Researcher: The target is a PsbP C-terminal domain-containing protein from a Gracilibacteria bacterium: MQKIIVYLLASMLLLSSCGGNSENPAPKLSQGQPTLLSSGSGFEMYTPEKWSQEGEENLPTPYLGELVLSLRSPSKNYGFSHNLIILKKSLETLVNSSQYSIMNNRATKSKYIQYEKIDAYPIRFRDSDSSRVYIFDAKYNNQTPKLRFIQTAKVCGSDVYLLHFAISLNRSPDDYIKLLETFHCK

The starting nanobody, numbered sequentially along its chain, is: QVQLQESGGGLVQAGGSLRLSCAASGRTDSLNFMGWFRQAPGKEREFVTAIVVFTGNTNYADSVKGRFTISRDNAKNTAYLQMNSLKPEDTAVYYCAGTNSLGYSSVSDYDYWGQGTQVTVSS

Modeller: All the structures and binding effects here come from computation, not measurement.

Researcher: The first round is p.Asn32Met in the binder's CDR1. Asn32 hydrogen-bonds to the backbone of target Met103 and rests against both Met103 and Arg106. Is the variant worth synthesizing for tighter binding?

Modeller: No, it is predicted to bind far worse, so the starting design remains the current lead. No reliable pose emerges. Methionine's side chain cannot donate that hydrogen bond, which may explain the loss.

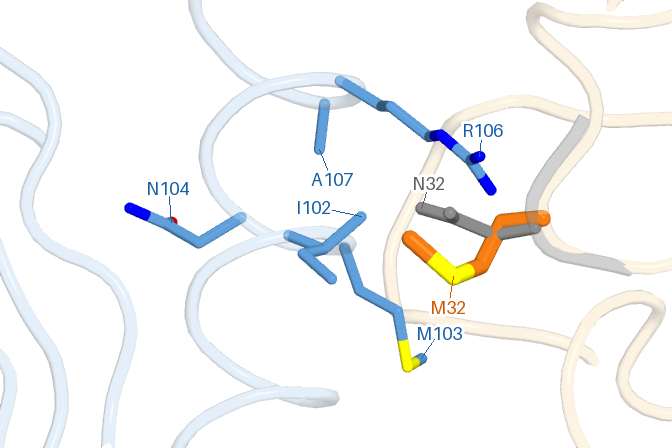
The p.Asn32Met edit on the earlier pose, with the old side chain gray, the new one orange, and target residues, including Met103 and Arg106, blue. The close-ups each come from a single predicted structure, whose polar contacts are dashed; some don't hold up in repeat predictions, and the text doesn't count them.

Researcher: In CDR2, Asn57 hydrogen-bonds to the backbone of target Leu94. Does p.Asn57Arg give the target a stronger partner?

Modeller: No, an equivalent one in the predictions, so Asn57 stays. Arginine lies against Leu94, and binder Phe33 gains contact with target Thr93. The hydrogen bond seems replaceable.

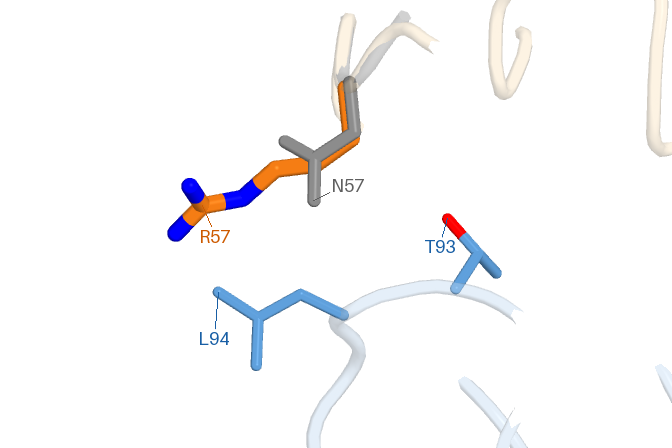
The p.Asn57Arg edit beside target Thr93 and Leu94.

Researcher: Tyr104 in CDR3 leans on target Glu92. How does p.Tyr104Gly stack up against the current lead?

Modeller: Far behind on predicted binding, with no dependable pose. Removing the side chain probably costs packing and may loosen the loop.

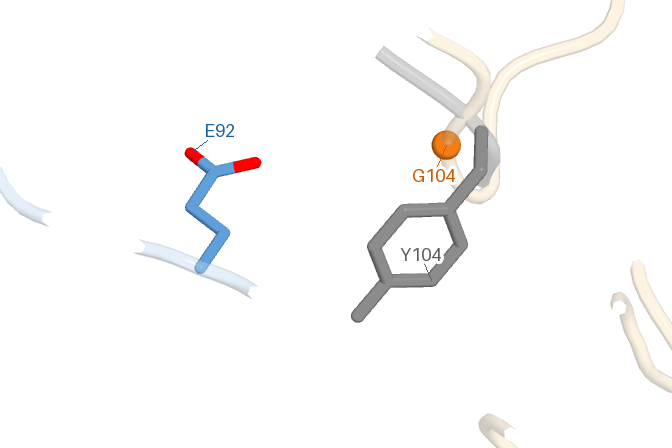
The p.Tyr104Gly edit on the earlier pose, beside target Glu92.

Researcher: Next is p.Met34Ile + p.Phe54Val. Binder Met34 has no steady target contact, while Phe54 in CDR2 meets the target's helical Gln99, Met103 and Arg106. Is this worth making?

Modeller: Yes, likely. Predicted binding improves, and the pair enters the current lead. Ile34 also lacks steady contact. Val54 keeps Gln99 and Met103 but leaves Arg106, and binder Val52 now reaches Met103. A smaller side chain may let CDR2 settle against the helix, but neither edit can be credited alone.

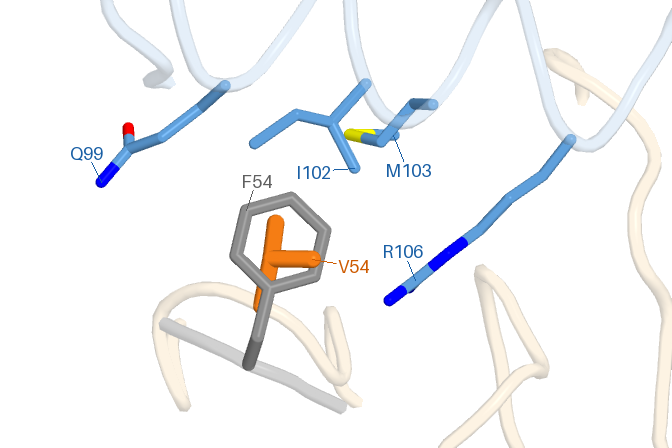
The p.Phe54Val edit with target Gln99, Met103 and Arg106.

Researcher: Does p.Asn57Ser, replacing the asparagine bonded to target Leu94's backbone, make a stronger partner?

Modeller: No, its modelled binding is equivalent, and it is not kept. Serine only grazes Leu94, again suggesting that this bond adds little.

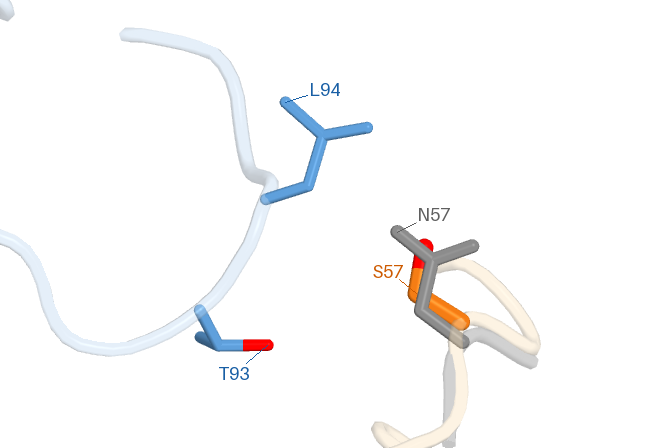
The p.Asn57Ser edit near target Thr93 and Leu94.

Researcher: Asn100 in CDR3 sits against target Arg106. How does p.Asn100Val compare?

Modeller: Far ahead on predicted binding, so it joins the current lead. Valine only brushes target Met103, Arg106, Ala107 and Ser110, and those contacts do not explain so large a gain. It might help shape CDR3 or be easier to shield from water.

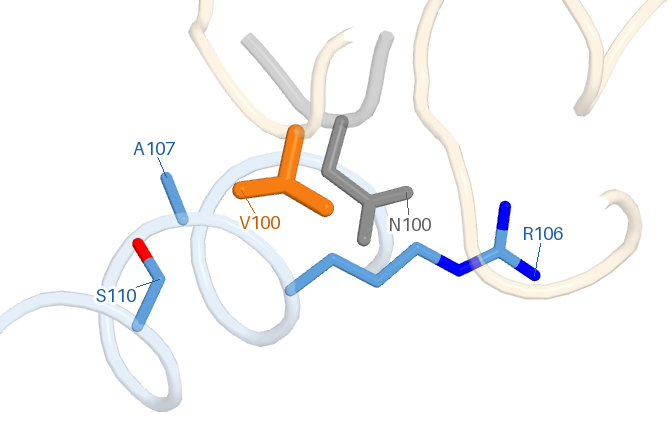
The p.Asn100Val edit with target Arg106, Ala107 and Ser110.

Researcher: Thr55 in CDR2 touches target Gln99. Would p.Thr55Asn merit synthesis?

Modeller: Yes, it is expected to bind better and is carried forward. Asn55 still rests on Gln99 and adds hydrogen bonds to it and to target Leu94's backbone. Its amide probably helps by bridging the target's helix and loop. Target Thr93 also gains packing from binder Phe33 and a hydrogen bond from binder Asn59.

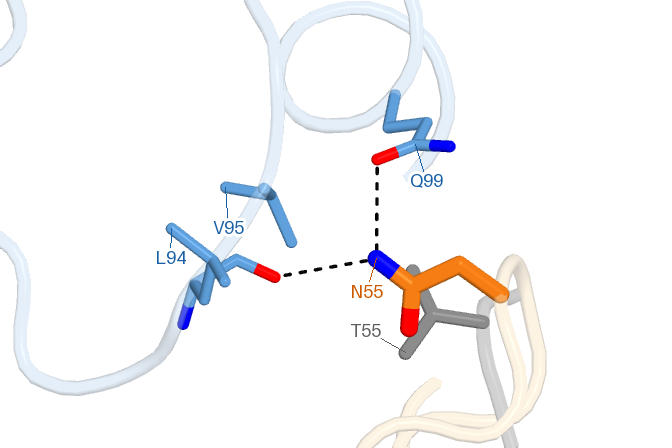
The p.Thr55Asn edit with target Leu94, Val95 and Gln99.

Researcher: Now p.Asn32Tyr + p.Asn55Ser. Binder Asn32 bonds to target Met103's backbone, and Asn55 to target Leu94 and Gln99. Is this a stronger partner?

Modeller: No, a far weaker one by prediction, without a trustworthy pose. Tyrosine may crowd the helix and serine may be too short to bridge, though their effects cannot be separated. Both are dropped.

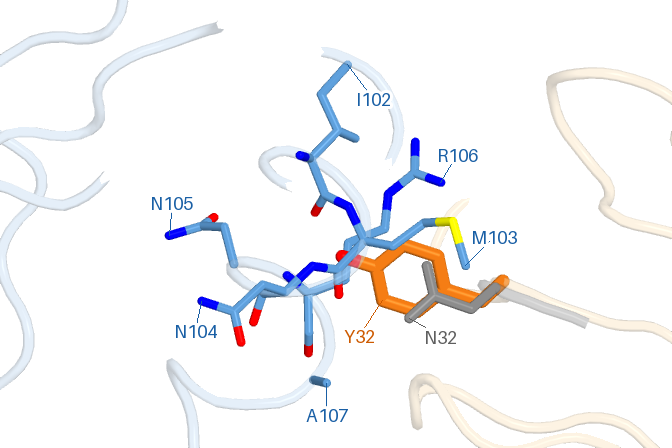
The p.Asn32Tyr edit on the earlier pose, near target Met103, Arg106 and Ala107.

Researcher: Binder Leu31 bonds through its backbone to target Arg106, while Tyr104 lies against target Glu92 and now bonds to its backbone. Where does p.Leu31Phe + p.Tyr104Leu stand?

Modeller: Roughly level in computed binding, so neither is kept. Phe31 retains the backbone bond, which needs no particular side chain. Leu104 contacts target Glu92 and Thr93 and bonds to Glu92 through its own backbone. Binder Asn59 and Ser105 gain hydrogen bonds to Glu92, but binder Asp109 brings a like charge near it, and Phe33 loses Thr93. Given the glycine result, binder position 104 seems to need bulk more than a ring.

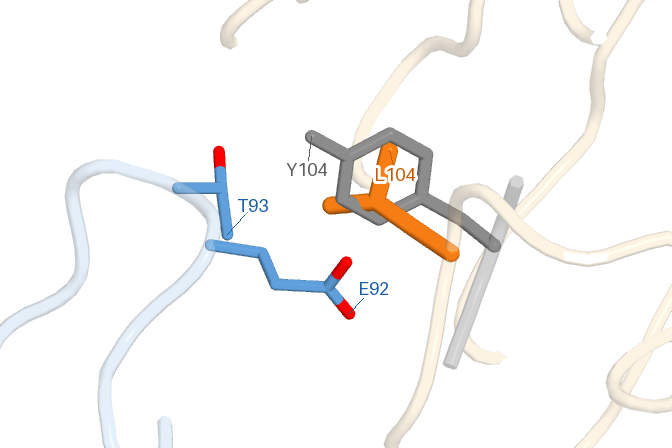
The p.Tyr104Leu edit with target Glu92 and Thr93.

Researcher: With p.Asn32Asp, the binder residue against target Met103 and Arg106 keeps its shape but gains a charge. Is it worth synthesizing?

Modeller: No, predicted binding is far worse, and no pose is convincing. Aspartate lacks the amide hydrogen donor, which probably matters more than any attraction to Arg106.

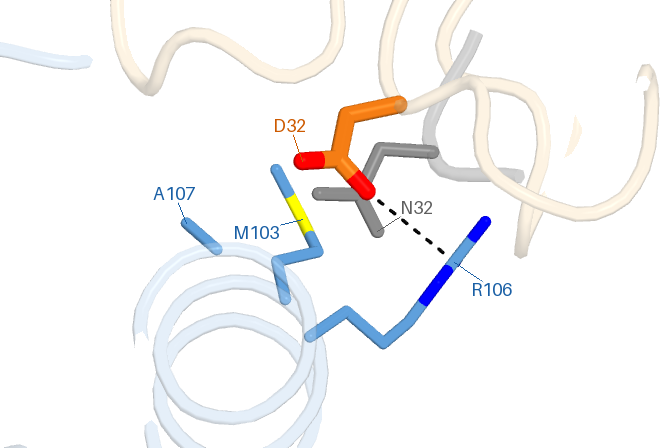
The p.Asn32Asp edit with target Met103, Arg106 and Ala107.

Researcher: Does the target get a stronger partner from p.Asn57Ile, at the position bonded to its Leu94 backbone?

Modeller: No, a comparable one is predicted, and the current lead stands. Isoleucine nestles against Leu94. This binder position appears to tolerate charged, small polar and hydrophobic side chains.

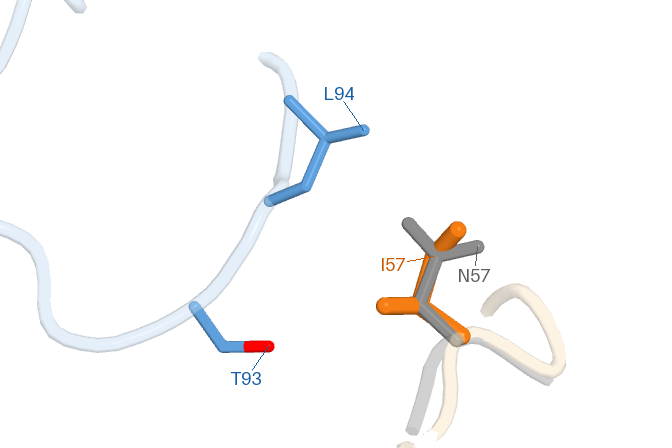
The p.Asn57Ile edit beside target Thr93 and Leu94.

Researcher: Asn59 in CDR2 hydrogen-bonds to target Thr93. How does p.Asn59Gln stack up?

Modeller: About level in modelled binding, so Asn59 stays. Glutamine also bonds to Thr93, suggesting that either amide can reach it.

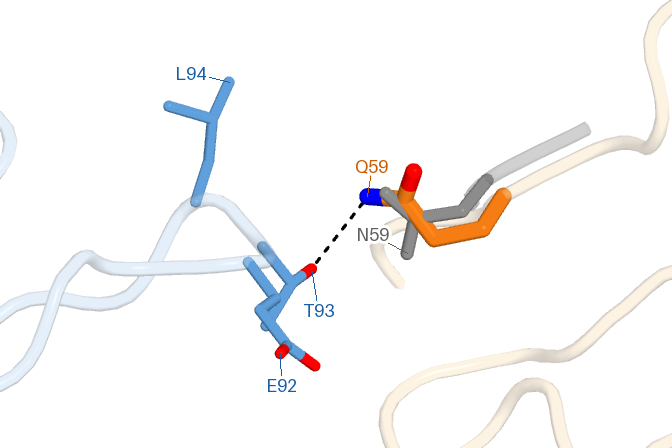
The p.Asn59Gln edit with target Glu92, Thr93 and Leu94.

Researcher: Next is p.Asn32Asp + p.Val100Thr. Binder Asn32 bonds to target Met103's backbone, and Val100 skims target Met103, Arg106 and Ala107. Is the pair worth making?

Modeller: No, it is expected to bind far worse. The pose shifts, and Asp32 forms a salt bridge with Arg106 and touches Met103 without the backbone bond. Thr100 has no steady contact. Binder Leu31 loses its bond to Arg106, Phe33 and Val52 leave target Thr93, and Asn59 and Tyr104 meet target Leu94. The salt bridge apparently cannot compensate. Asp32 is already damaging alone, so threonine's share is unclear.

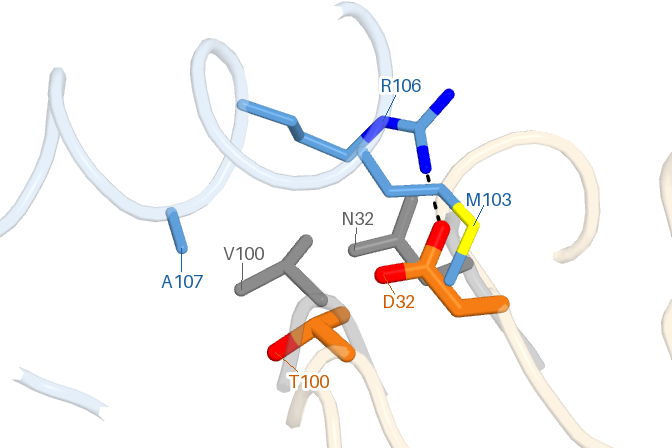
The p.Asn32Asp + p.Val100Thr edits with target Met103, Arg106 and Ala107.

Researcher: Does p.Asn32Gly, removing the side chain that meets target Met103 and Arg106, yield a stronger partner?

Modeller: No, a much weaker one computationally, with no credible pose. Glycine cannot crowd the helix, so the missing amide is the simplest explanation covering every replacement here.

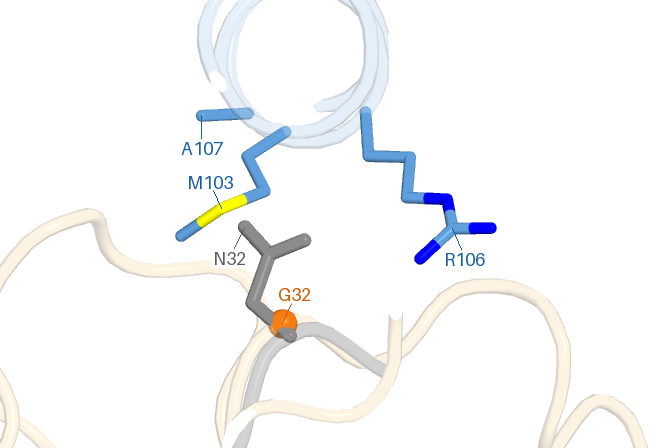
The p.Asn32Gly edit on the earlier pose, with target Met103, Arg106 and Ala107.

Researcher: In CDR1, Ser30 lightly touches target Arg106, and Phe33 presses against target Thr93 and Met103. How does p.Ser30Leu + p.Phe33Val compare with the current lead?

Modeller: Far behind in predicted binding. Leu30 reaches target Lys109, but Val33 makes no steady contact. Hydrogen bonds from binder Asp29 to target Arg106 and from binder Asn59 to Thr93 disappear, as does binder Leu102's contact with target Asn104. Losing the ring is a plausible cause, though this round does not isolate it.

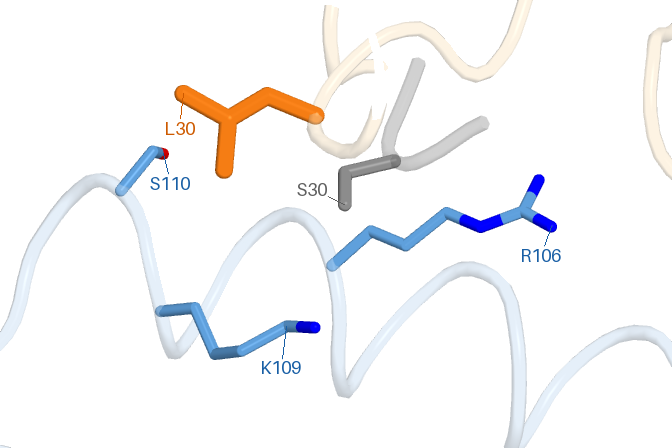
The p.Ser30Leu edit, with the old binder laid onto the new pose, near target Arg106, Lys109 and Ser110.

Researcher: Leu102 in CDR3 sits among target Tyr100, Met103, Asn104 and Ala107. Is p.Leu102Lys worth synthesizing?

Modeller: No, it is predicted to bind far worse and cannot be placed reliably. Burying a charge in this largely hydrophobic patch is probably costly.

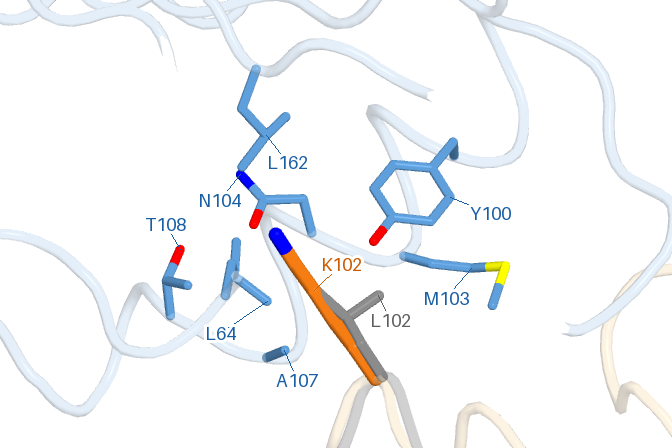
The p.Leu102Lys edit on the earlier pose, among target residues including Leu64, Tyr100, Met103 and Ala107.

Researcher: Which design is best overall?

Modeller: The one carrying p.Met34Ile + p.Phe54Val + p.Thr55Asn + p.Asn100Val. It has a confidently modelled interface and is predicted to bind far better than the start: QVQLQESGGGLVQAGGSLRLSCAASGRTDSLNFIGWFRQAPGKEREFVTAIVVVNGNTNYADSVKGRFTISRDNAKNTAYLQMNSLKPEDTAVYYCAGTVSLGYSSVSDYDYWGQGTQVTVSS

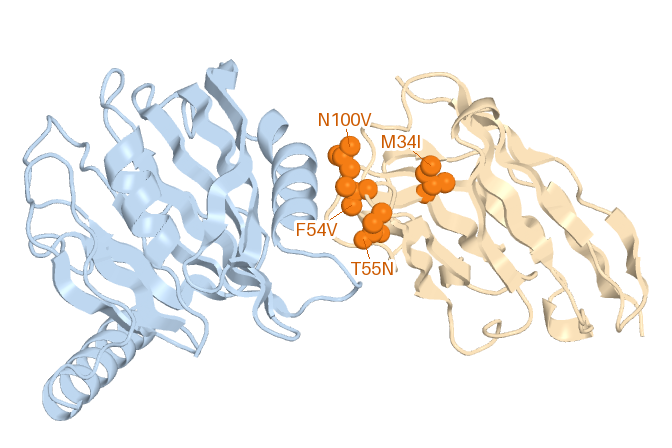
The final complex, with the target pale blue, the binder pale orange, and side chains that differ from the start as orange spheres.

Researcher: What does this target want from a binder?

Modeller: The predictions favor hydrophobic packing around its helical Met103, with hydrogen bonds to that helix and the loop from Glu92 to Leu94. On the binder, that means a neutral amide at Asn32, a bridging amide at Asn55, a hydrophobic side chain at Leu102, and probably a ring at Phe33 and bulk at 104. Valine is favored at 100 despite its faint contacts, while Val54 and Ile34 are supported only as a pair.

Binder position 57 is permissive, 59 accepts either amide, and 31 seems to work through its backbone. The predictions argue against replacing Asn32, even for a salt bridge, putting lysine at 102 or glycine at 104, and, less certainly, shrinking Phe33.